# Editing a nanobody against molybdopterin oxidoreductase

The target, molybdopterin oxidoreductase: MKETKTLTCVACPKGCEVTVEFEGDEILNIDGHACPQGKTYAEEEIVAPTRILPTTVKVKNGALPLCPVKTTKQIPLEIIHDAMAIIGQKEVEAPIEIGQIIIENILDSGADIVATRDLPKKIEV

The starting nanobody, numbered sequentially along its chain: QLQLVESGGGLVQAGGSMRLSCAASRNIYDYFVGWHRQAPGKQRELVAKIWRSYTKYADSVKGRFTISRDNTKNTVYLQMNSLKVEDTAVYYCAARLENRRLEYWGQGTQVTVSS

Modelled complex:
């Protein structure tokens, strides 16, 4: 069943009325926007949020006790808290290389957790 | 359009088990699919949800209920064990595509737990 939603865009000073036509979970048409921000605003009202998750992982025998990591792509906001719990329980042996995969396919999301810096062992060399 | 049809409800004695099914009209791999329940005089509450391999449970059912799915049948299950009288409610299946806010709901199935 097609549905129509009319929104007042707050993304720019003109306050355009934007009409979104959609069927279930598919956007069919967006009309009435005067600028690209109006179209983006309307799409965001229908789209659920996703994000890149930046955090840290514990390091064993590293020059620092934590290494920064991130997801390789955006993941649904709903799983962020549980993803952080899994990463928080992980411990990685130094040395760590930038781009090293720390966790593959976290929570079956299609995203890996990768290191965002090099981190050498803590010995004096 | 996504259609959801619940089945498997009925009458069961306390301590018993029951399995609910939520059959979807299309592939639901990329959907968050949840079981909700509403007891008389209470607000509807999330019981369990599943997305791919990710599962989450309400505290009141942890260890007793298991959500699972069979992607080849486009069906999500709720296995309910060690049932209590307070589990009596209408159980609803709901689904939402992972990147959309629109939710689809089934008509519900009654679960009655007698002492």
């Amino acid at each position: 069943m097609k549905e129509t939603k009319t929104l007042t865009c707050v993304a720019c000073p003109k306050g355009c009325e934007v009409t979104v036509e959609f069927e279930g979970d598919e956007i069919l048409n967006i009309d009435g926007h005067a600028c690209p921000q109006g179209k983006t605003y309307a799409e965001e009202e229908i789209v659920a949020p996703t994000r890149i998750l930046p955090t840290t992982v514990k390091v064993k025998n590293g020059a620092l006790p934590l290494c920064p990591v991130k997801t390789t792509k955006q993941i649904p906001l709903e799983i962020i808290h549980d993803a952080m719990a899994i990463i928080g329980q992980k411990e990685v042996e130094a040395p760590i290389e930038i781009g090293q995969i720390i966790i593959e396919n976290i929570l079956d999301s299609g995203a890996d957790i990768v290191a965002t810096r090099d981190l050498p062992k803590k010995i004096e060399v | 359009q996504l259609q959801l049809v619940e089945s498997g409800g009925g009458l069961v004695q306390a301590g018993g088990s029951m399995r609910l099914s939520c059959a979807a009209s299309r592939n639901i791999y990329d959907y968050f699919v949840g079981w909700h329940r509403q007891a008389p005089g209470k607000q509807r509450e999330l019981v369990a949800k599943i997305w791919r391999s990710y599962t989450k449970y309400a505290d009141s059912v942890k260890g007793r209920f298991t959500i699972s799915r069979d992607n080849t049948k486009n069906t999500v299950y709720l296995q309910m064990n060690s049932l209590k009288v307070e589990d009596t409610a209408v159980y609803y299946c709901a689904a939402r595509l992972e990147n959309r806010r629109l939710e689809y709901w089934g008509q519900g199935t009654q679960v009655t737990v007698s002492s």

All structures and binding effects here were computed from models, not measured.

## CDR3 and the target's backbone

The first design changed the binder's arginine 101 to asparagine, and predicted affinity stayed about level with the parent sequence, the best design so far. Arg101 had rested against target residues Glu45 through Ala48, with a backbone-to-backbone hydrogen bond to Ile46. Asn101 kept that bond and added others to the backbone of Glu45 and Val47, suggesting that a short polar side chain could stand in for a long charged one. The edit was not kept.

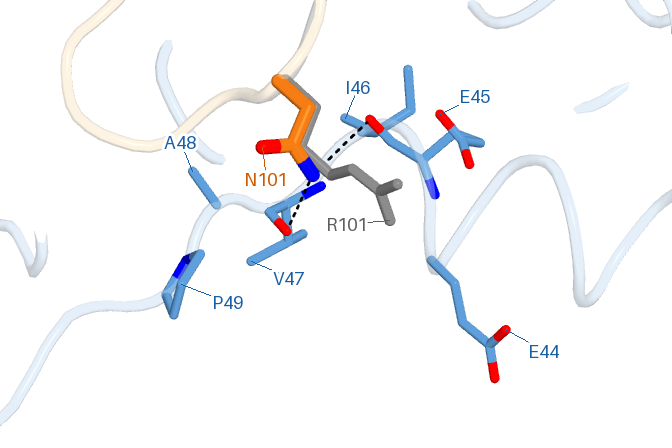
Arginine 101 to asparagine near target Glu45 through Ala48, with the old side chain gray, the new one orange and target residues blue. In every panel, a dashed line is a polar contact in that particular model; the text goes by what most predictions agree on, which may be fewer bonds.

Changing leucine 97 to tyrosine together with asparagine 99 to glycine would probably compromise binding. Leu97 had only grazed target Asp25, while Asn99 had bonded backbone to backbone with target Ala48. The variant could not be placed reliably, so neither the added bulk nor glycine's flexibility could be singled out. Both edits were dropped.

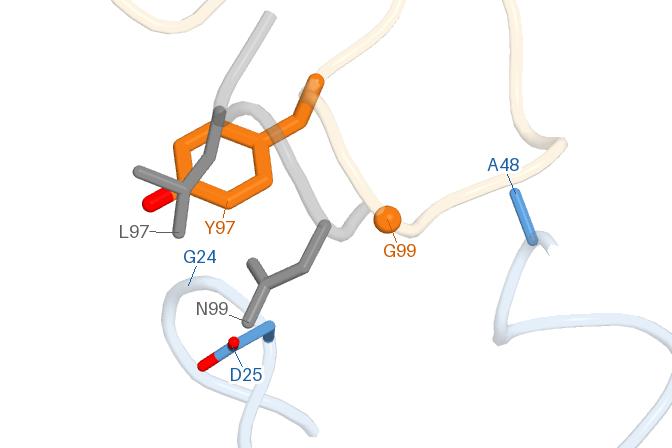
Leucine 97 to tyrosine and asparagine 99 to glycine, near target Gly24, Asp25 and Ala48.

## CDR1 and CDR2 around target Ile79 and Asp108

With phenylalanine 32 changed to tyrosine, the binder's predicted hold loosened. Phe32 had nestled against target Pro76, Glu78 and Ile79, and the variant had no dependable pose. A hydroxyl may be costly to bury against this largely nonpolar patch, and phenylalanine stayed.

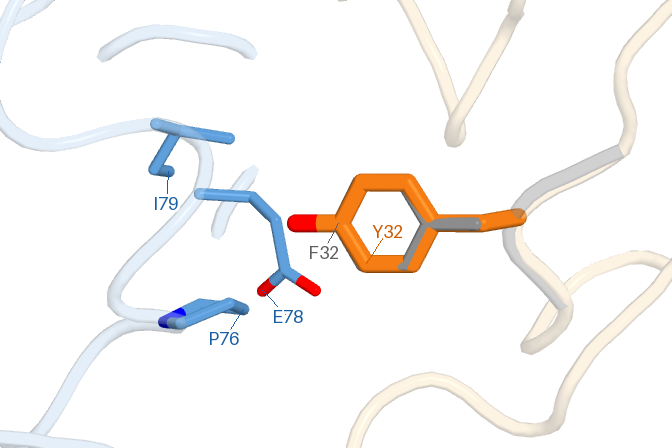
Phenylalanine 32 to tyrosine, overlaid on the earlier pose beside target Pro76, Glu78 and Ile79.

Serine 53 to methionine improved predicted affinity over the parent sequence. Ser53 had hydrogen-bonded to target Asp108. Met53 lay against both Leu107 and Asp108 of the target and formed a backbone-to-backbone hydrogen bond with Leu107. The added nonpolar contact and new bond apparently outweighed the loss of polar links, including those from binder Tyr54 and Lys56 to target Asp82. This design became the parent sequence.

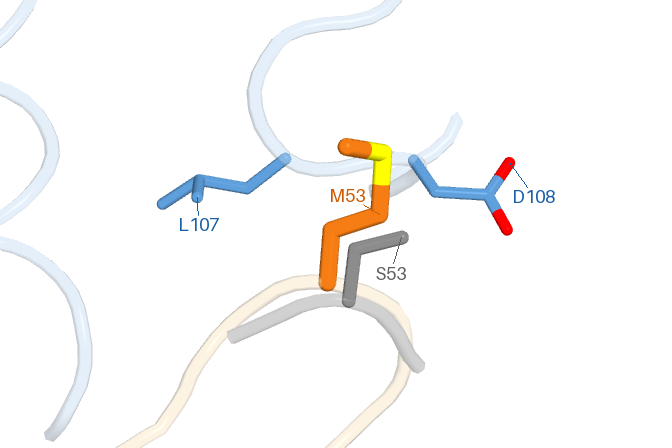
Serine 53 to methionine beside target Leu107 and Asp108.

If tyrosine 54 were changed to valine, binding would probably suffer. Valine still touched target Ile79, Asp82 and Leu107, but lost tyrosine's hydrogen bond to the backbone of Glu78. Binder Lys56 regained its salt bridge with target Asp82, seemingly too little compensation. Tyr54 was retained.

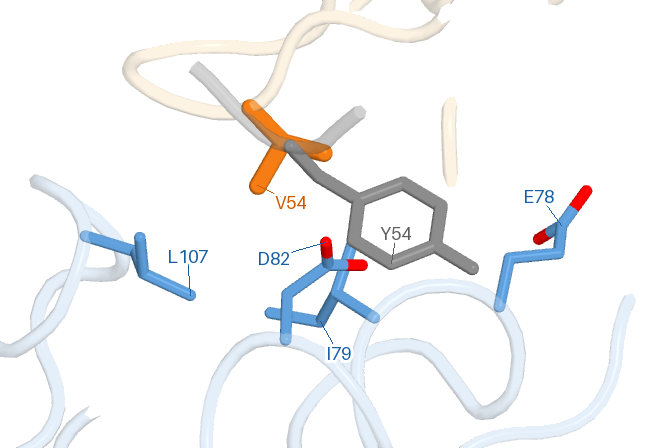
Tyrosine 54 to valine among target Glu78, Ile79, Asp82 and Leu107.

Once phenylalanine 32 became serine, the modelled grip loosened greatly, and the edit was discarded. No trustworthy pose emerged. A small polar side chain would presumably leave bare the surface that the ring had covered on target Pro76, Glu78 and Ile79.

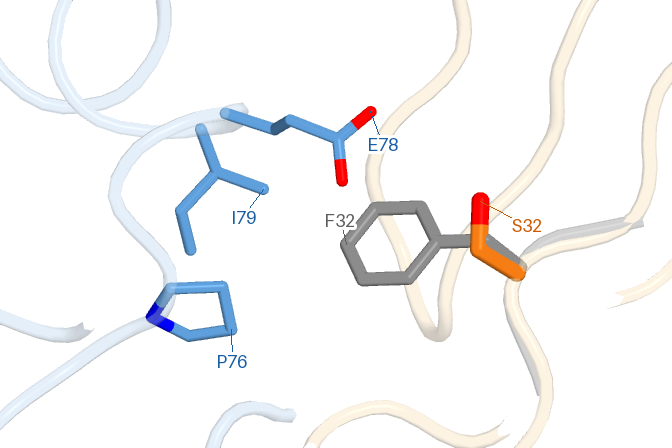
Phenylalanine 32 to serine, overlaid on the earlier pose near target Pro76, Glu78 and Ile79.

Tyrosine 29 to asparagine lowered predicted affinity relative to the parent sequence. Tyr29 had hydrogen-bonded to target Asp108, whereas asparagine, probably too short to reach, made no lasting contact. Binder Tyr54 also lost its bond to the backbone of target Glu78. The edit was set aside.

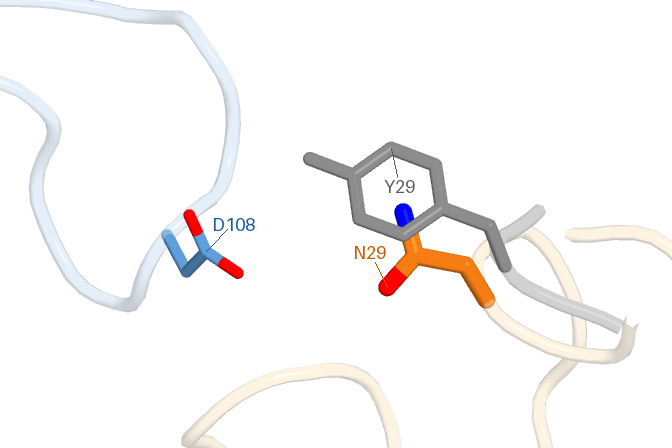
Tyrosine 29 to asparagine near target Asp108.

An edit of phenylalanine 32 to methionine would be expected to compromise binding severely, and it was not adopted. The model could not settle on a placement to replace the ring's contacts with target Pro76, Glu78 and Ile79. Taken with tyrosine and serine, this suggested that the patch suited a flat, wholly nonpolar ring, and that greasiness alone was not enough.

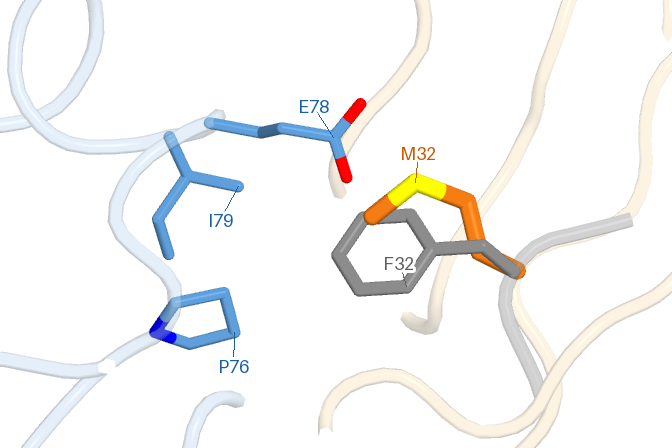
Phenylalanine 32 to methionine beside target Pro76, Glu78 and Ile79.

## The loops facing target Phe22, Ala48 and Leu107

With leucine 102 changed to valine, the predicted hold stayed about the same. Leu102 had brushed target Lys5, while Val102 leaned on target Phe22. That nonpolar contact brought no evident benefit, and the parent sequence stood.

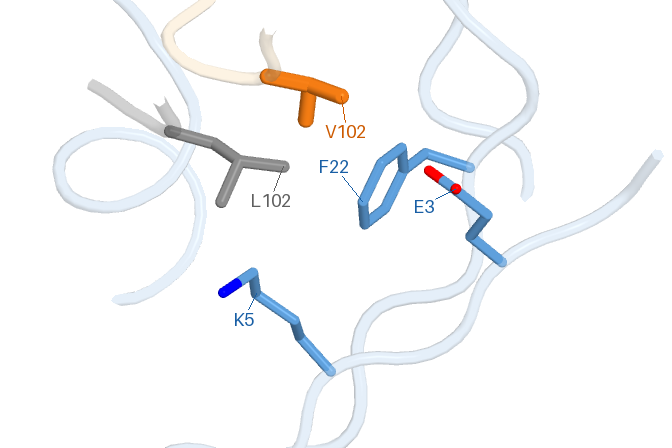
Leucine 102 to valine near target Glu3, Lys5 and Phe22.

Asparagine 99 to tryptophan left predicted affinity far below that of the parent sequence. Asn99 had sat against target Asp25 while its backbone bonded to target Ala48. The variant's placement was uncertain, but a bulky double ring may not fit where the two backbones meet. The edit was dropped.

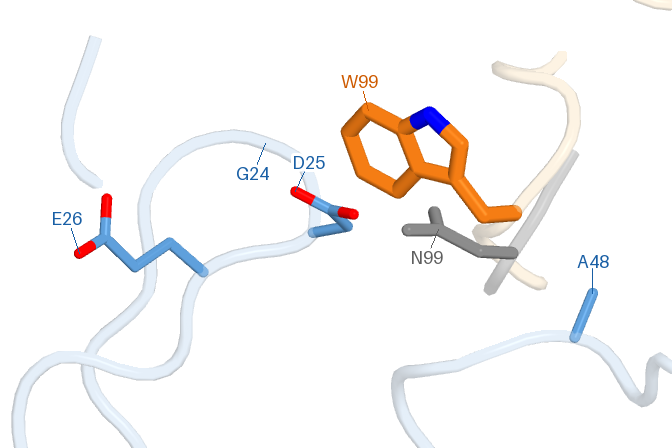
Asparagine 99 to tryptophan near target Asp25 and Ala48.

If methionine 53 were changed to phenylalanine, binding would probably be much weaker. Met53 had fitted against target Leu107 and Asp108, and no reliable pose was found with the ring. Both side chains are nonpolar, so methionine's slim, flexible shape may have been what mattered. Methionine stayed.

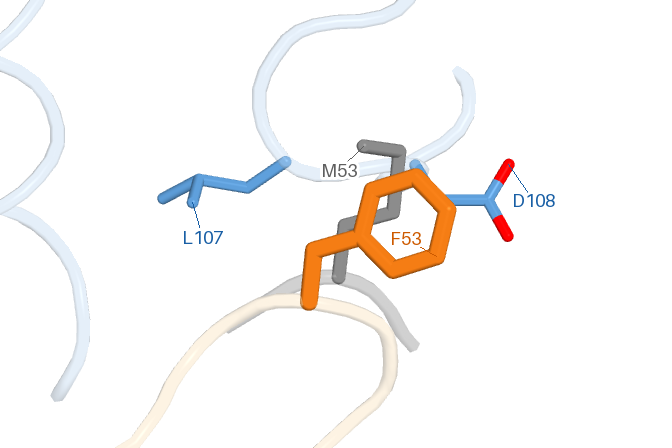
Methionine 53 to phenylalanine beside target Leu107 and Asp108.

When methionine 53 to asparagine was paired with arginine 101 to leucine, the computed hold loosened sharply. Asparagine offered less nonpolar surface for target Leu107, and leucine could not reproduce the side-chain hydrogen bonds that Arg101 made in the parent sequence to the backbone of target Glu44 and Val47. Either loss could have mattered, and there was no credible pose to inspect. Neither edit was kept.

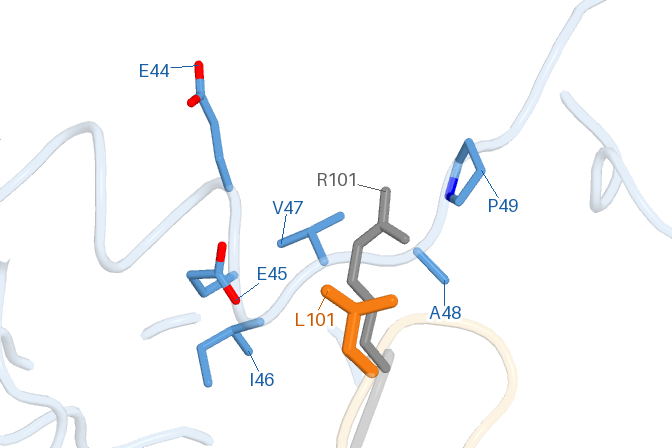
Arginine 101 to leucine, overlaid on the earlier pose along target Glu44 through Pro49.

Tryptophan 51 to phenylalanine, combined with methionine 53 to serine, greatly diminished predicted affinity and was discarded. Trp51 had covered target Pro76, Ile79 and Ser109, and Met53 had touched target Leu107 and Asp108. The variant could not be positioned with any certainty. Since the starting nanobody had found a pose with Ser53, the smaller ring at 51 probably added to the cost of losing methionine.

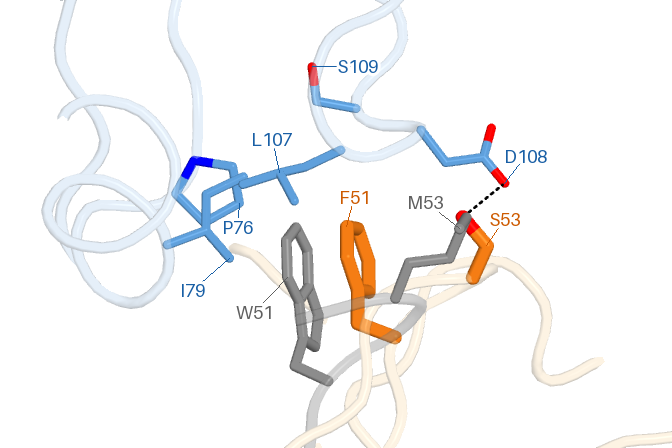
Tryptophan 51 to phenylalanine and methionine 53 to serine, near target Pro76, Ile79 and Leu107 through Ser109.

## The surface around target Asp25 and Lys5

Changing arginine 26 to tyrosine along with arginine 100 to glutamate would probably damage binding badly. Arg26 had touched target Met1, while Arg100 had lain against target Phe22, Asp25 and Ile46 and bonded to the backbone of Gly24. Repulsion between the new glutamate and target Asp25 was plausible, but the edits were not separated and the pose was unresolved. Both were dropped.

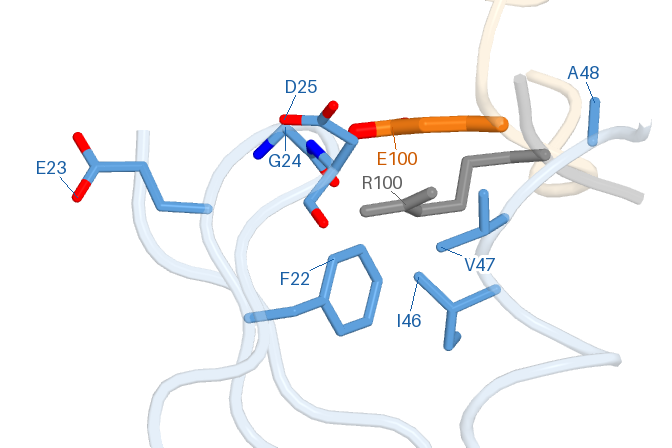
Arginine 100 to glutamate near target Phe22, Gly24, Asp25 and Ile46.

With asparagine 99 changed to lysine and leucine 102 to glycine, the predicted hold tightened. Lys99 preserved the backbone bond to target Ala48, and Gly102 only skimmed target Glu3, Phe22 and Gly24. Elsewhere, binder Tyr104 gained a hydrogen bond and packing with target Asp25, and binder Arg101 traded contact with target Ala48 for a bond to the backbone of Glu45. Lysine may have suited the acidic surroundings, or glycine may have let the loop resettle. The pair entered the parent sequence together.

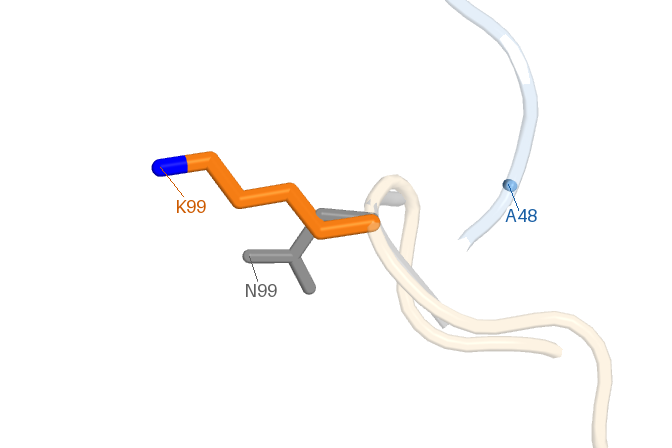
Asparagine 99 to lysine beside target Ala48.

Glutamate 103 to alanine roughly retained the predicted affinity of the parent sequence. Glu103 had scarcely reached target Glu3 and Gly24, while Ala103 bonded to Glu3 through its own backbone. The side chain here seemed to matter little, and the edit was not carried forward.

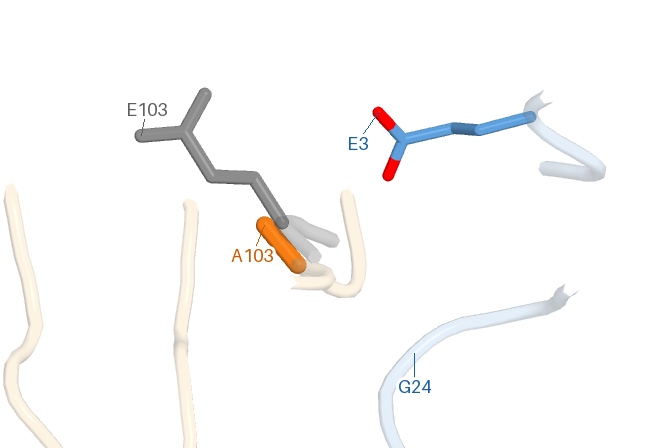
Glutamate 103 to alanine near target Glu3 and Gly24.

If glutamate 98 were changed to tryptophan and arginine 100 to leucine, binding would probably improve. Glu98 had made only glancing contact with target Ala48, whereas Trp98 lay on target Thr50 and Pro76. Leu100 kept arginine's contact with target Ile46 and exchanged Asp25 for Phe22. Binder Tyr104 lost its links to target Asp25, but binder Tyr29 and Arg101 gained packing on target Asp108 and Ala48, respectively. Better nonpolar coverage was a likely explanation, though neither edit could be credited alone. Both were kept.

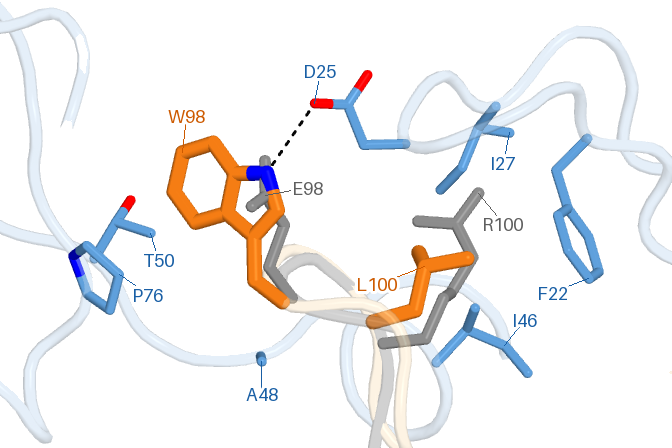
Glutamate 98 to tryptophan and arginine 100 to leucine, among target Phe22, Ile46, Thr50 and Pro76.

With tyrosine 104 changed to aspartate, the modelled hold grew tighter, and the edit was adopted. Tyr104 had by then only brushed target Lys5, while Asp104 formed a salt bridge with it. Binder Arg52 also gained a salt bridge to target Asp25, which binder Asp30 and Trp98 now touched, although binder Arg101 lost contacts with target Val47 and Ala48. The new charge pairs probably drove the gain.

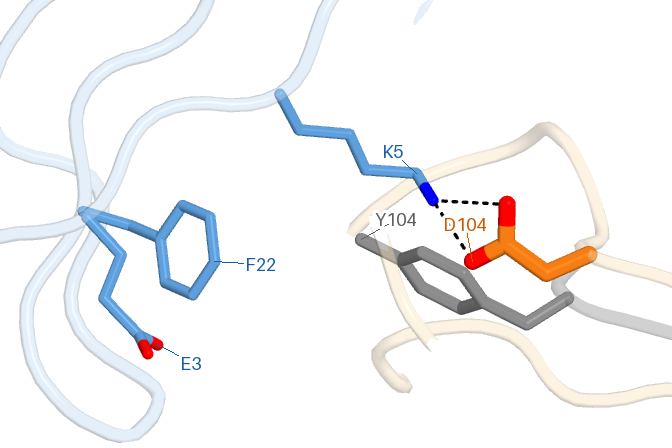
Tyrosine 104 to aspartate near target Glu3, Lys5 and Phe22.

## The whole interface

The best design overall carried Met53, Trp98, Lys99, Leu100, Gly102 and Asp104. It was predicted to bind far better than the starting nanobody, with a confidently modelled interface.

Its sequence: QLQLVESGGGLVQAGGSMRLSCAASRNIYDYFVGWHRQAPGKQRELVAKIWRMYTKYADSVKGRFTISRDNTKNTVYLQMNSLKVEDTAVYYCAARLWKLRGEDWGQGTQVTVSS

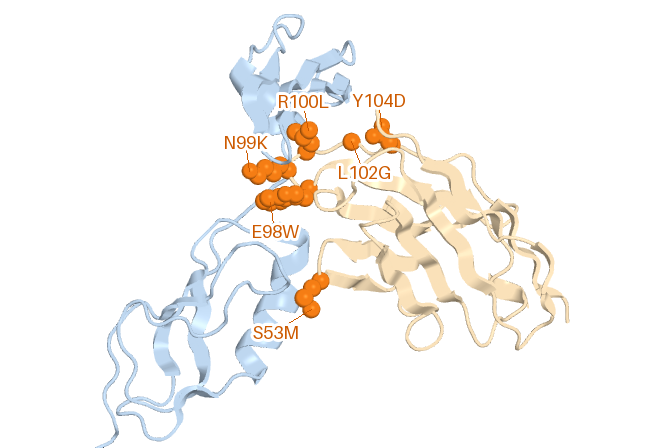
The final complex, with the target pale blue, the binder pale orange and side chains that differ from the start as orange spheres.

Over target Pro76 and Ile79, the predictions favored aromatic binder residues: phenylalanine at 32, probably tryptophan at 51, and at 54 a tyrosine able to bond to the backbone of target Glu78. That glutamate also paired with binder Lys49 and Arg96. Beside target Leu107 and Asp108, they favored a flexible methionine at 53 and tyrosine's long hydrogen-bonding reach at 29.

In CDR3, the favored designs kept backbone bonds from binder positions 99 and 101 to target Ala48 and Ile46. Lysine at 99 was favored together with glycine at 102, and tryptophan at 98 together with leucine at 100, which ended up among target Leu7, Val20, Ile27, Ile46 and Val47. An acidic side chain at 104 complemented target Lys5.

The predictions argued against replacing binder Phe32, shortening Tyr29 or Tyr54, or putting bulky rings at 53 or 99. More tentatively, they disfavored a negative charge at 100.